# Binder variants against an NADP-dependent oxidoreductase domain-containing protein

Target, an NADP-dependent oxidoreductase domain-containing protein from Opisthokonta: MSFSRYILLHTFDLVGKWLARTGKRDDIFLATKFAFLHIGDQPGPIYNTSPKYVKIACEKSLKRLGVRCIDLYYCHRVDGVTPIEETVKAMVELKNEGMIKYIGLSEISSETLRCACKVHHIDAVQIEYSLWSLDIEHPDINLFKTCRELGVATVAYSLLGHGILTGAYKSVDDLNASDVRRYMPRFSPENFPKNLELVNALSAFAETKGCTSSQLTLAWLLAQGDDIFPIPGTKKIEYLEENLGALKVDLTKEDVQQIRSLVERAGAQGGRYPDHAKDSLFADTPELKK

Starting minibinder: GKKKATERIIILVDDDDDDDDDDGKITVVMIANITKSDGKGKTKKLSGSLKVKGDPDDFVDALDDQYELIKAKAKEVLDALLKQ

Predicted starting complex, target first:
Amino acid sequence: MSFSRYILLHTFDLVGKWLARTGKRDDIFLATKFAFLHIGDQPGPIYNTSPKYVKIACEKSLKRLGVRCIDLYYCHRVDGVTPIEETVKAMVELKNEGMIKYIGLSEISSETLRCACKVHHIDAVQIEYSLWSLDIEHPDINLFKTCRELGVATVAYSLLGHGILTGAYKSVDDLNASDVRRYMPRFSPENFPKNLELVNALSAFAETKGCTSSQLTLAWLLAQGDDIFPIPGTKKIEYLEENLGALKVDLTKEDVQQIRSLVERAGAQGGRYPDHAKDSLFADTPELKK
Amino acid sequence: GKKKATERIIILVDDDDDDDDDDGKITVVMIANITKSDGKGKTKKLSGSLKVKGDPDDFVDALDDQYELIKAKAKEVLDALLKQ
Repeated sequence: MSFSRYILLHTFDLVGKWLARTGKRDDIFLATKFAFLHIGDQPGPIYNTSPKYVKIACEKSLKRLGVRCIDLYYCHRVDGVTPIEETVKAMVELKNEGMIKYIGLSEISSETLRCACKVHHIDAVQIEYSLWSLDIEHPDINLFKTCRELGVATVAYSLLGHGILTGAYKSVDDLNASDVRRYMPRFSPENFPKNLELVNALSAFAETKGCTSSQLTLAWLLAQGDDIFPIPGTKKIEYLEENLGALKVDLTKEDVQQIRSLVERAGAQGGRYPDHAKDSLFADTPELKK
Repeated sequence: GKKKATERIIILVDDDDDDDDDDGKITVVMIANITKSDGKGKTKKLSGSLKVKGDPDDFVDALDDQYELIKAKAKEVLDALLKQ
């Protein structure tokens, strides 16, 4: 007997135990991702999006979760060697077999999304979009318009600028010494004070609306369209309550424009991520070979 | 028309367990998704997410407790939206 059940338990196995014990499978929407293999010796994680691995990963996840179907299955990142069309075709086979219901992608280029959509409709793209990061609107990236054109939902994450928009940090010294944000250009000693000026301006505007700066940010994102789905993350339940309260914030068209002008005038200083992490953002895949 | 609001609990099980706060604890993302309709054909959706952390031995109980808590909090928001 090579292993005990608890020694080999993965997060999937523990969620599976919860579902089996409680019978709540039909009460929840179950989402998961594939492609991540490990962090190797190279800069950044190693991914696999080959058609064979798509099927292996899905079957393994279904077995560990003890479920017959995953509601939303994301390709977490492209692997740089598999054309997206081949990956999506394998995902469509899983859908046709009833193993997944909805197909998602994350951190892909607008061209990759167009190629994917030629194979089959993509239900959602998970991407950073916030007052701190408007990159997807930029013509060189053009992902906002492309998602809207193709009827693809934008699932927006990192909405609060890795915490900077909350006002919780007054100096880079407020971060733990090992915090990766210390190495992000926007958190550098040179850029952070300038970026804090934007945070202060947004906080002042939020006060005039009777809300928090976090709530203002989320309400602004909701005002960008019915196809924008903010998913603000937190570790604390009271911040979850605050974030959900953004649904009560009413912004006029004038408010929305004033907030945008404030962000554009102040300008975020520094890039979103360190140089070594940039290659995984808005990723392309090789052309499909005939 | 009649205002409608519904909630749904999403469990996201990420394939990369690596995060910056890794202290050997298991983490699952639990998402409360609230949909609000204005009765005129427009809808808004907002998700709040919570990282549920725990030691493997206690995680199933922690997950159940957090599920009931986030569901209750989402319902409070939902009820407040329906009053206005």

All structures and binding effects described here are computed, not measured.

## 1. T43L, L50K, D64E, L81V

This variant is predicted to bind far more loosely than the starting design, which remains the best design so far. No reliable complex emerges. In the starting binder, strand residue Leu50 lies against target residues Thr234 to Ile237, so a lysine there may be repelled by the target's Lys235 and Lys236.

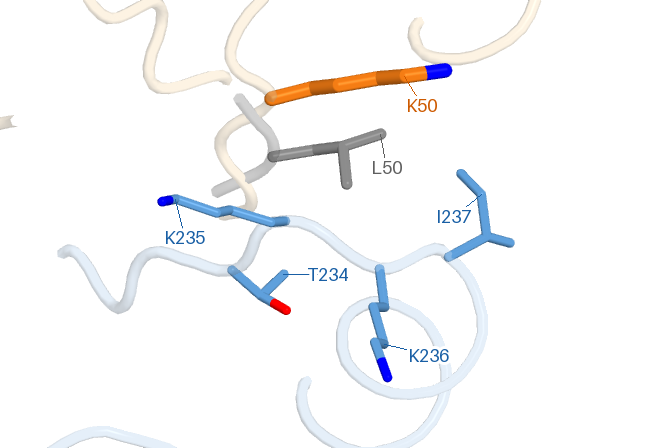
L50K beside target Thr234, Lys235, Lys236 and Ile237, with the old side chain gray, the new one orange and target residues blue. These views use one predicted model apiece and draw its polar contacts as dashes; some don't hold up in repeat predictions, and the text doesn't count them.

## 2. K51R, D61F, Y67L, I70T

These swaps are predicted to perform far worse than the best design so far. The binding mode becomes uncertain. In the unchanged binder helix, Asp61 pairs with target Arg21, Tyr67 rests on target Trp18, Lys24 and Ile28, and Ile70 meets target Leu240. Losing charge, aromatic surface and hydrophobic bulk could each contribute.

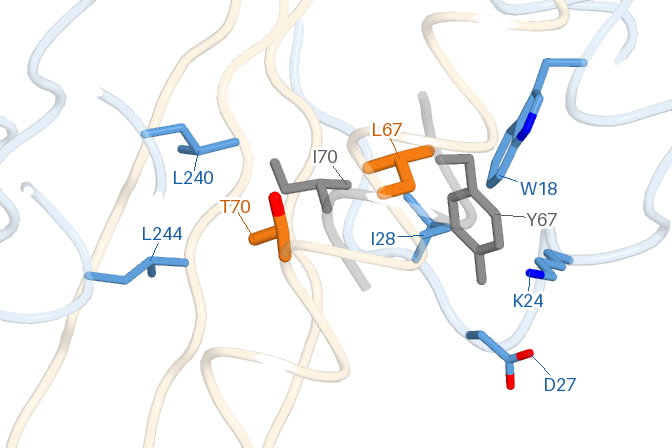
Y67L and I70T near target Trp18, Lys24, Ile28 and Leu240.

## 3. L12H, D14Y, D64E

The predicted effect of these swaps is weaker binding. Binder loop residue Asp14 forms a salt bridge with target Lys33, which uncharged Tyr14 only grazes. Binder His12 keeps target Ala31 but exchanges Lys33 for Tyr74, and binder Asp15 loses Lys33 and Phe36. A loosened hold around Lys33 is a plausible cause.

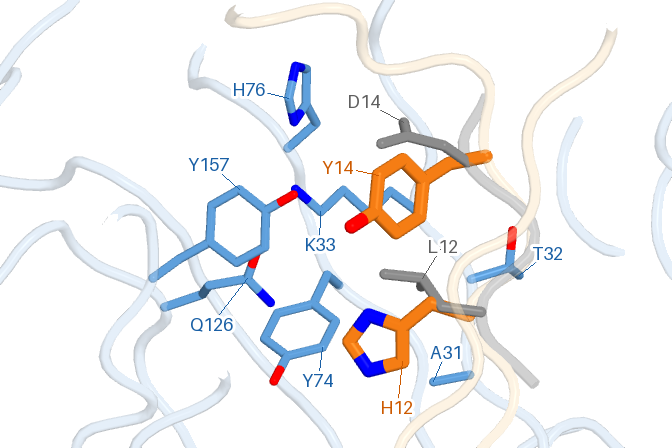
L12H and D14Y near target Ala31, Lys33 and Tyr74.

## 4. D16K, D20P, L50I, A80S

Together these swaps make a tighter predicted binder, which becomes the best design so far. In the binder loop, Lys16 keeps aspartate's contacts with target Phe36 and His76, while Pro20 gains target His10. Binder Ile50 touches less of the target than leucine does, retaining Lys235 and Lys236. On the binder helix, Ser80 adds a hydroxyl that hydrogen-bonds to target Lys248. The new contacts may explain the gain, but no swap is isolated.

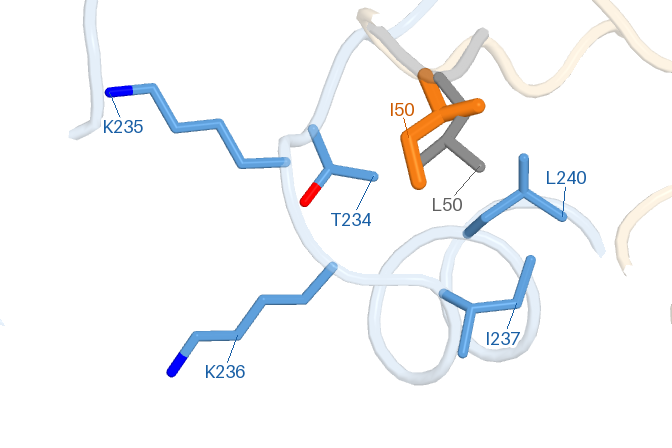
L50I beside target residues Thr234 to Ile237 and Leu240.

## 5. L12Q, D14K, Y67N

Against the best design so far, this variant loses heavily on predicted affinity. It has no dependable placement. Binder Lys14 would put a positive charge where aspartate pairs with target Lys33. Polar Gln12 and Asn67 would also poorly replace the binder's packing on target Ala31 and Trp18, respectively.

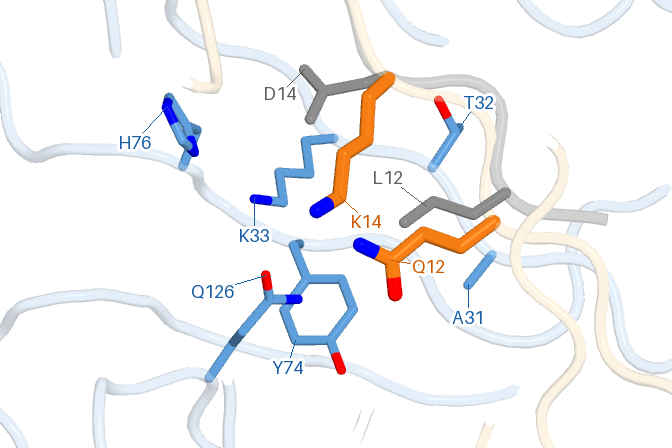
L12Q and D14K near target Ala31, Thr32 and Lys33.

## 6. I9V, L12I, D15V

This variant is expected to bind more loosely than the best design so far. Binder Asp15 normally hydrogen-bonds to target His76 and the backbone of Ala35 and Phe36. Val15 instead takes binder Val13's place at target Ala31 and Thr32, while binder Ile12 moves to target Phe29 and binder Val9 loses steady contact. The first strand apparently slips by two residues, perhaps because valine cannot supply aspartate's polar anchor.

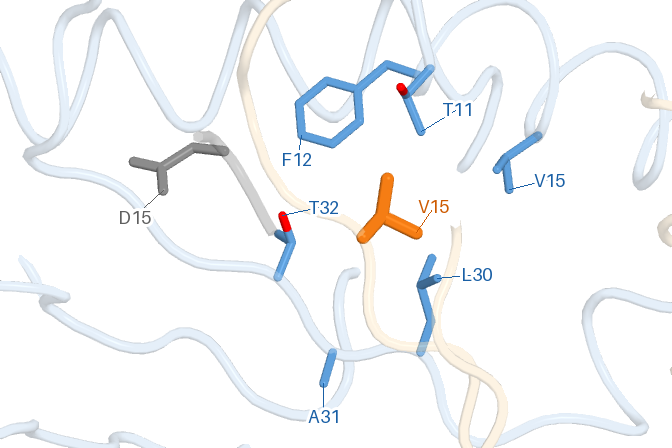
D15V near target Thr11, Phe12, Val15, Ala31 and Thr32, with the old binder laid onto the new pose.

## 7. R8Q, D14W, L63Y, Y67R

Against the target, this variant is predicted to perform far worse than the best design so far. No convincing pose is found. Binder Trp14 cannot form the salt bridge to target Lys33. On the binder helix, Tyr63 may crowd leucine's site at target Val15 and Trp18, and Arg67 brings positive charge toward target Lys24.

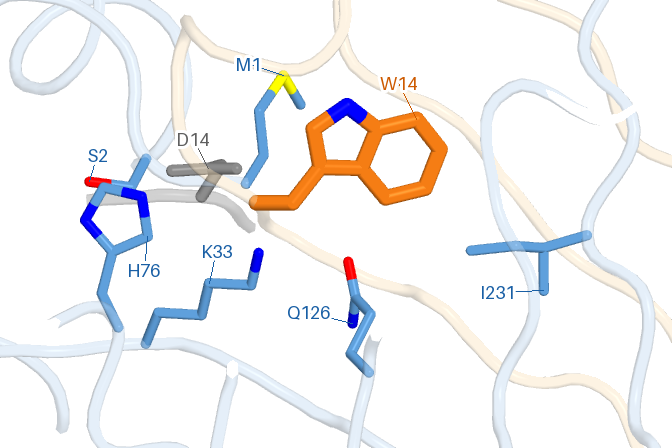
D14W near target Lys33, His76 and Gln126.

## 8. R8Q, D14M, V28I, L46V

These swaps greatly weaken predicted binding. Binder Gln8 and Ile28 keep their predecessors' contacts. Binder Met14 touches target Lys33 without a charge pair, and neighboring Asp15 loses several contacts. On the binder's third strand, the shorter Val46 no longer reaches target Pro230 or Ala246. Either site could underlie the decline.

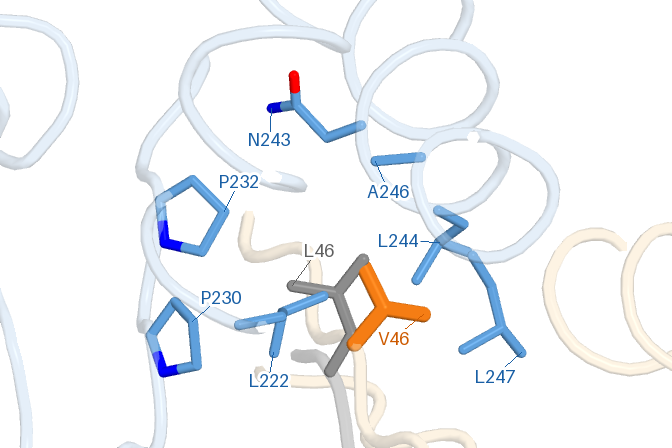
L46V near target Leu222, Pro230, Leu244, Ala246 and Leu247.

## 9. I9L, I11L, I50T, D64E

These swaps make a much looser predicted binder than the best design so far. Binder Leu9 and Leu11 preserve the strand pairing, though Leu9 loses target Ile28. Smaller, polar Thr50 leaves target Lys235 and Lys236 for Leu240, and binder Ile34 loses target Leu244 and Leu247. This lost packing may outweigh binder Glu64's new salt bridge to target Lys24.

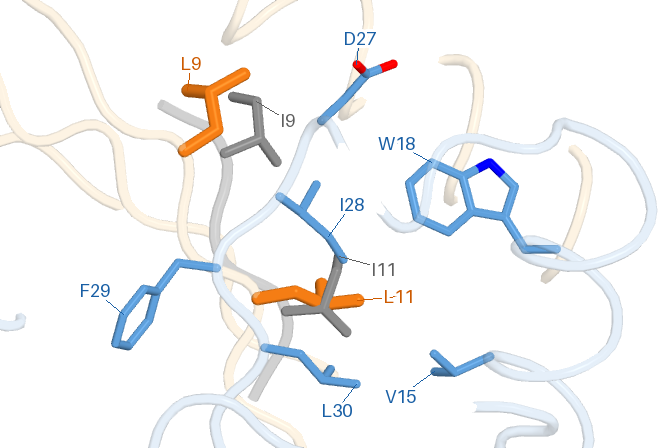
I11L and I9L near target Trp18, Ile28, Phe29 and Leu30.

## 10. S47A, G48A, E76K

This variant wins on predicted affinity and becomes the best design so far. On the binder's third strand, Ala47 keeps the backbone bond to target Pro230 but loses Ile231, while Ala48 adds a methyl group against target Leu244. On the binder helix, Lys76 turns a like-charge encounter with target Glu241 into a salt bridge. Better packing and charge matching may both help.

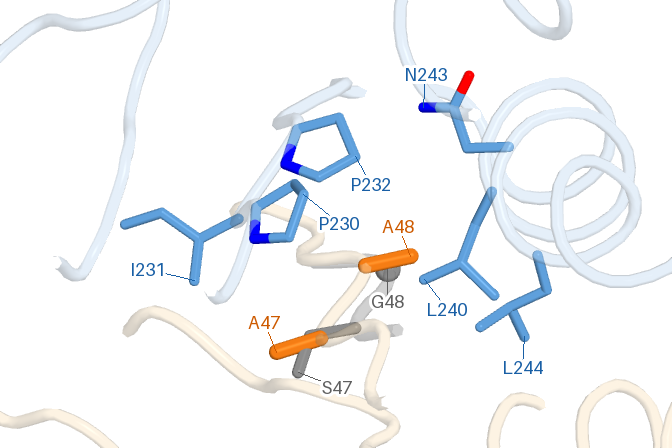
S47A and G48A near target Pro230, Ile231, Pro232 and Leu244.

## 11. L12I, A47S, I50L, P56E

This variant is predicted to bind more loosely than the best design so far. Binder Ile12 only brushes target Ala31 and Lys33, where leucine packs. Restoring binder Ser47 regains target Ile231, but restoring Leu50 loses target Leu240. Binder Glu56 gains a backbone contact at target Leu9. The thinner hydrophobic packing may account for the net loss.

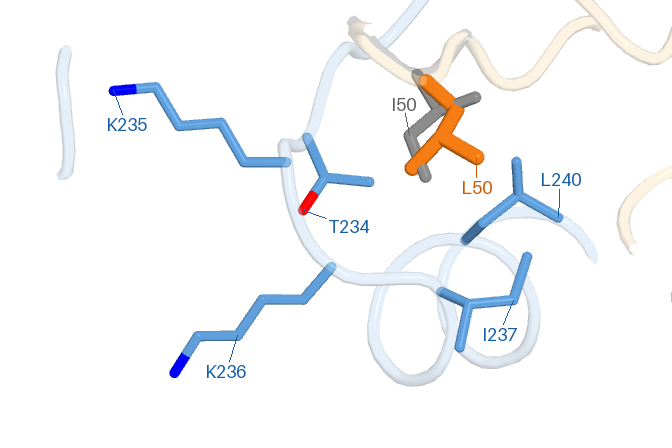
I50L beside target residues Thr234 to Ile237 and Leu240.

## 12. T27S, K45R, D64E

This variant is predicted to perform on par with the best design so far, which is retained. Binder Ser27, like threonine, scarcely meets the target. Binder Arg45 stays on target Phe229 and adds a hydrogen bond to the Asp226 backbone. Binder Glu64 keeps aspartate's hydrogen bond to target Trp18, suggesting that D64E is not the main cause of the earlier losses.

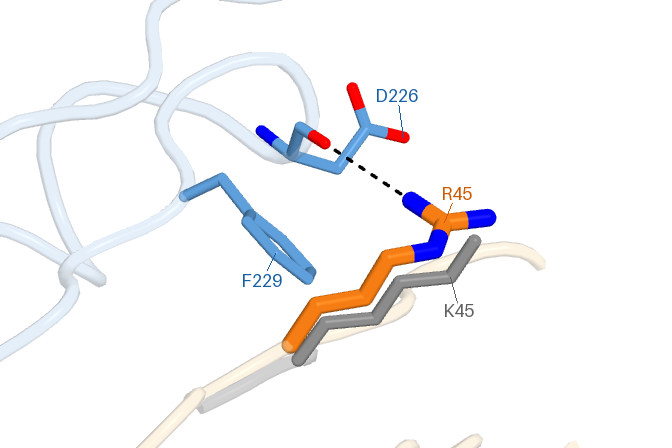
K45R near target Asp226 and Phe229.

## 13. I26V, A32V, S49L

These swaps leave predicted binding about as it is, and are not carried forward. Binder Val26 keeps target Leu14 but loses His10 and Thr11, while binder Val32 stays on target Leu244. Binder Leu49 preserves the backbone pairing with target Pro232 and Thr234, which may explain why serine's hydroxyl seems dispensable.

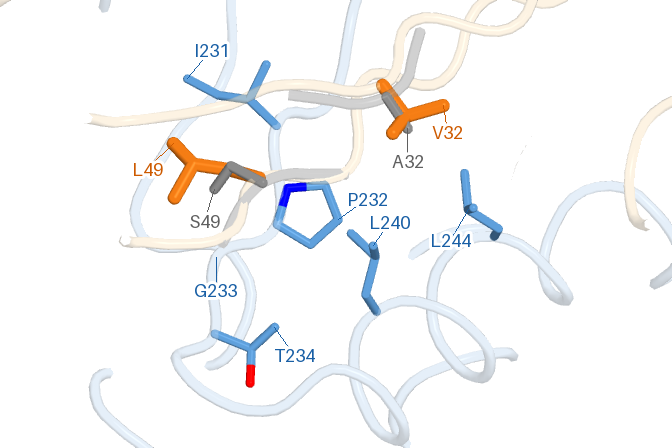
S49L and A32V near target Pro232, Gly233, Thr234 and Leu244.

## 14. K51L, Y67E, S80A

These swaps make a far looser predicted binder than the best design so far. No trustworthy complex results. Binder Lys51 holds target Thr234 through its backbone, which leucine could also do, and Ala80 is tolerated in the starting design. Suspicion therefore falls on Y67E, which removes the binder's aromatic ring from target Trp18 and Ile28.

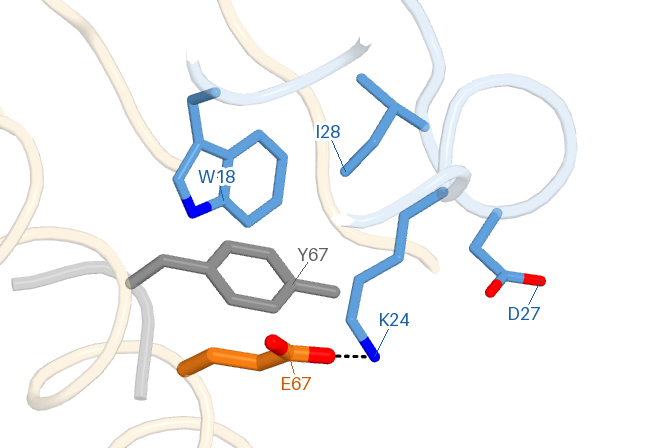
Y67E near target Trp18, Lys24, Asp27 and Ile28.

## Final design

Variant 10 is the overall best, with far stronger predicted binding than the start. It carries D16K, D20P, S47A, G48A, L50I, E76K and A80S.

Final sequence: GKKKATERIIILVDDKDDDPDDDGKITVVMIANITKSDGKGKTKKLAASIKVKGDPDDFVDALDDQYELIKAKAKKVLDSLLKQ

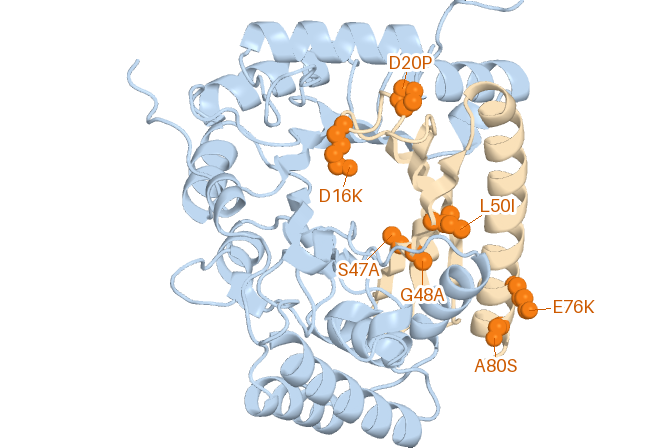
The final complex, with the target pale blue, the binder pale orange and side chains that differ from the start as orange spheres.

## What the target wants

The predictions favor a binder that pairs its backbone along two target segments: binder residues 9–13 along Phe29 to Thr32, and 47–51 along Pro230 to Thr234. Hydrophobic side chains support this pairing, notably binder Ile11, Leu12 and Val13 on the first strand, and Leu46, Ala48 and Ile50 on the third, toward target Leu240, Leu244 and Leu247.

The favored binder loop keeps acidic Asp14 at target Lys33 and Asp15 at target His76. The favored helix places aromatic Tyr67 on target Trp18, acidic Asp61 and Glu68 opposite target Arg21 and Lys24, basic Lys73 and Lys76 opposite target Glu241, and Ser80's hydroxyl at target Lys248.

The predictions argue against replacing binder Leu12, Asp14, Asp15 or Tyr67, shortening Leu46, or making position 50 polar. Binder positions 27, 45, 49 and 64 appear more tolerant. Because every variant combines several swaps, these preferences remain inferences.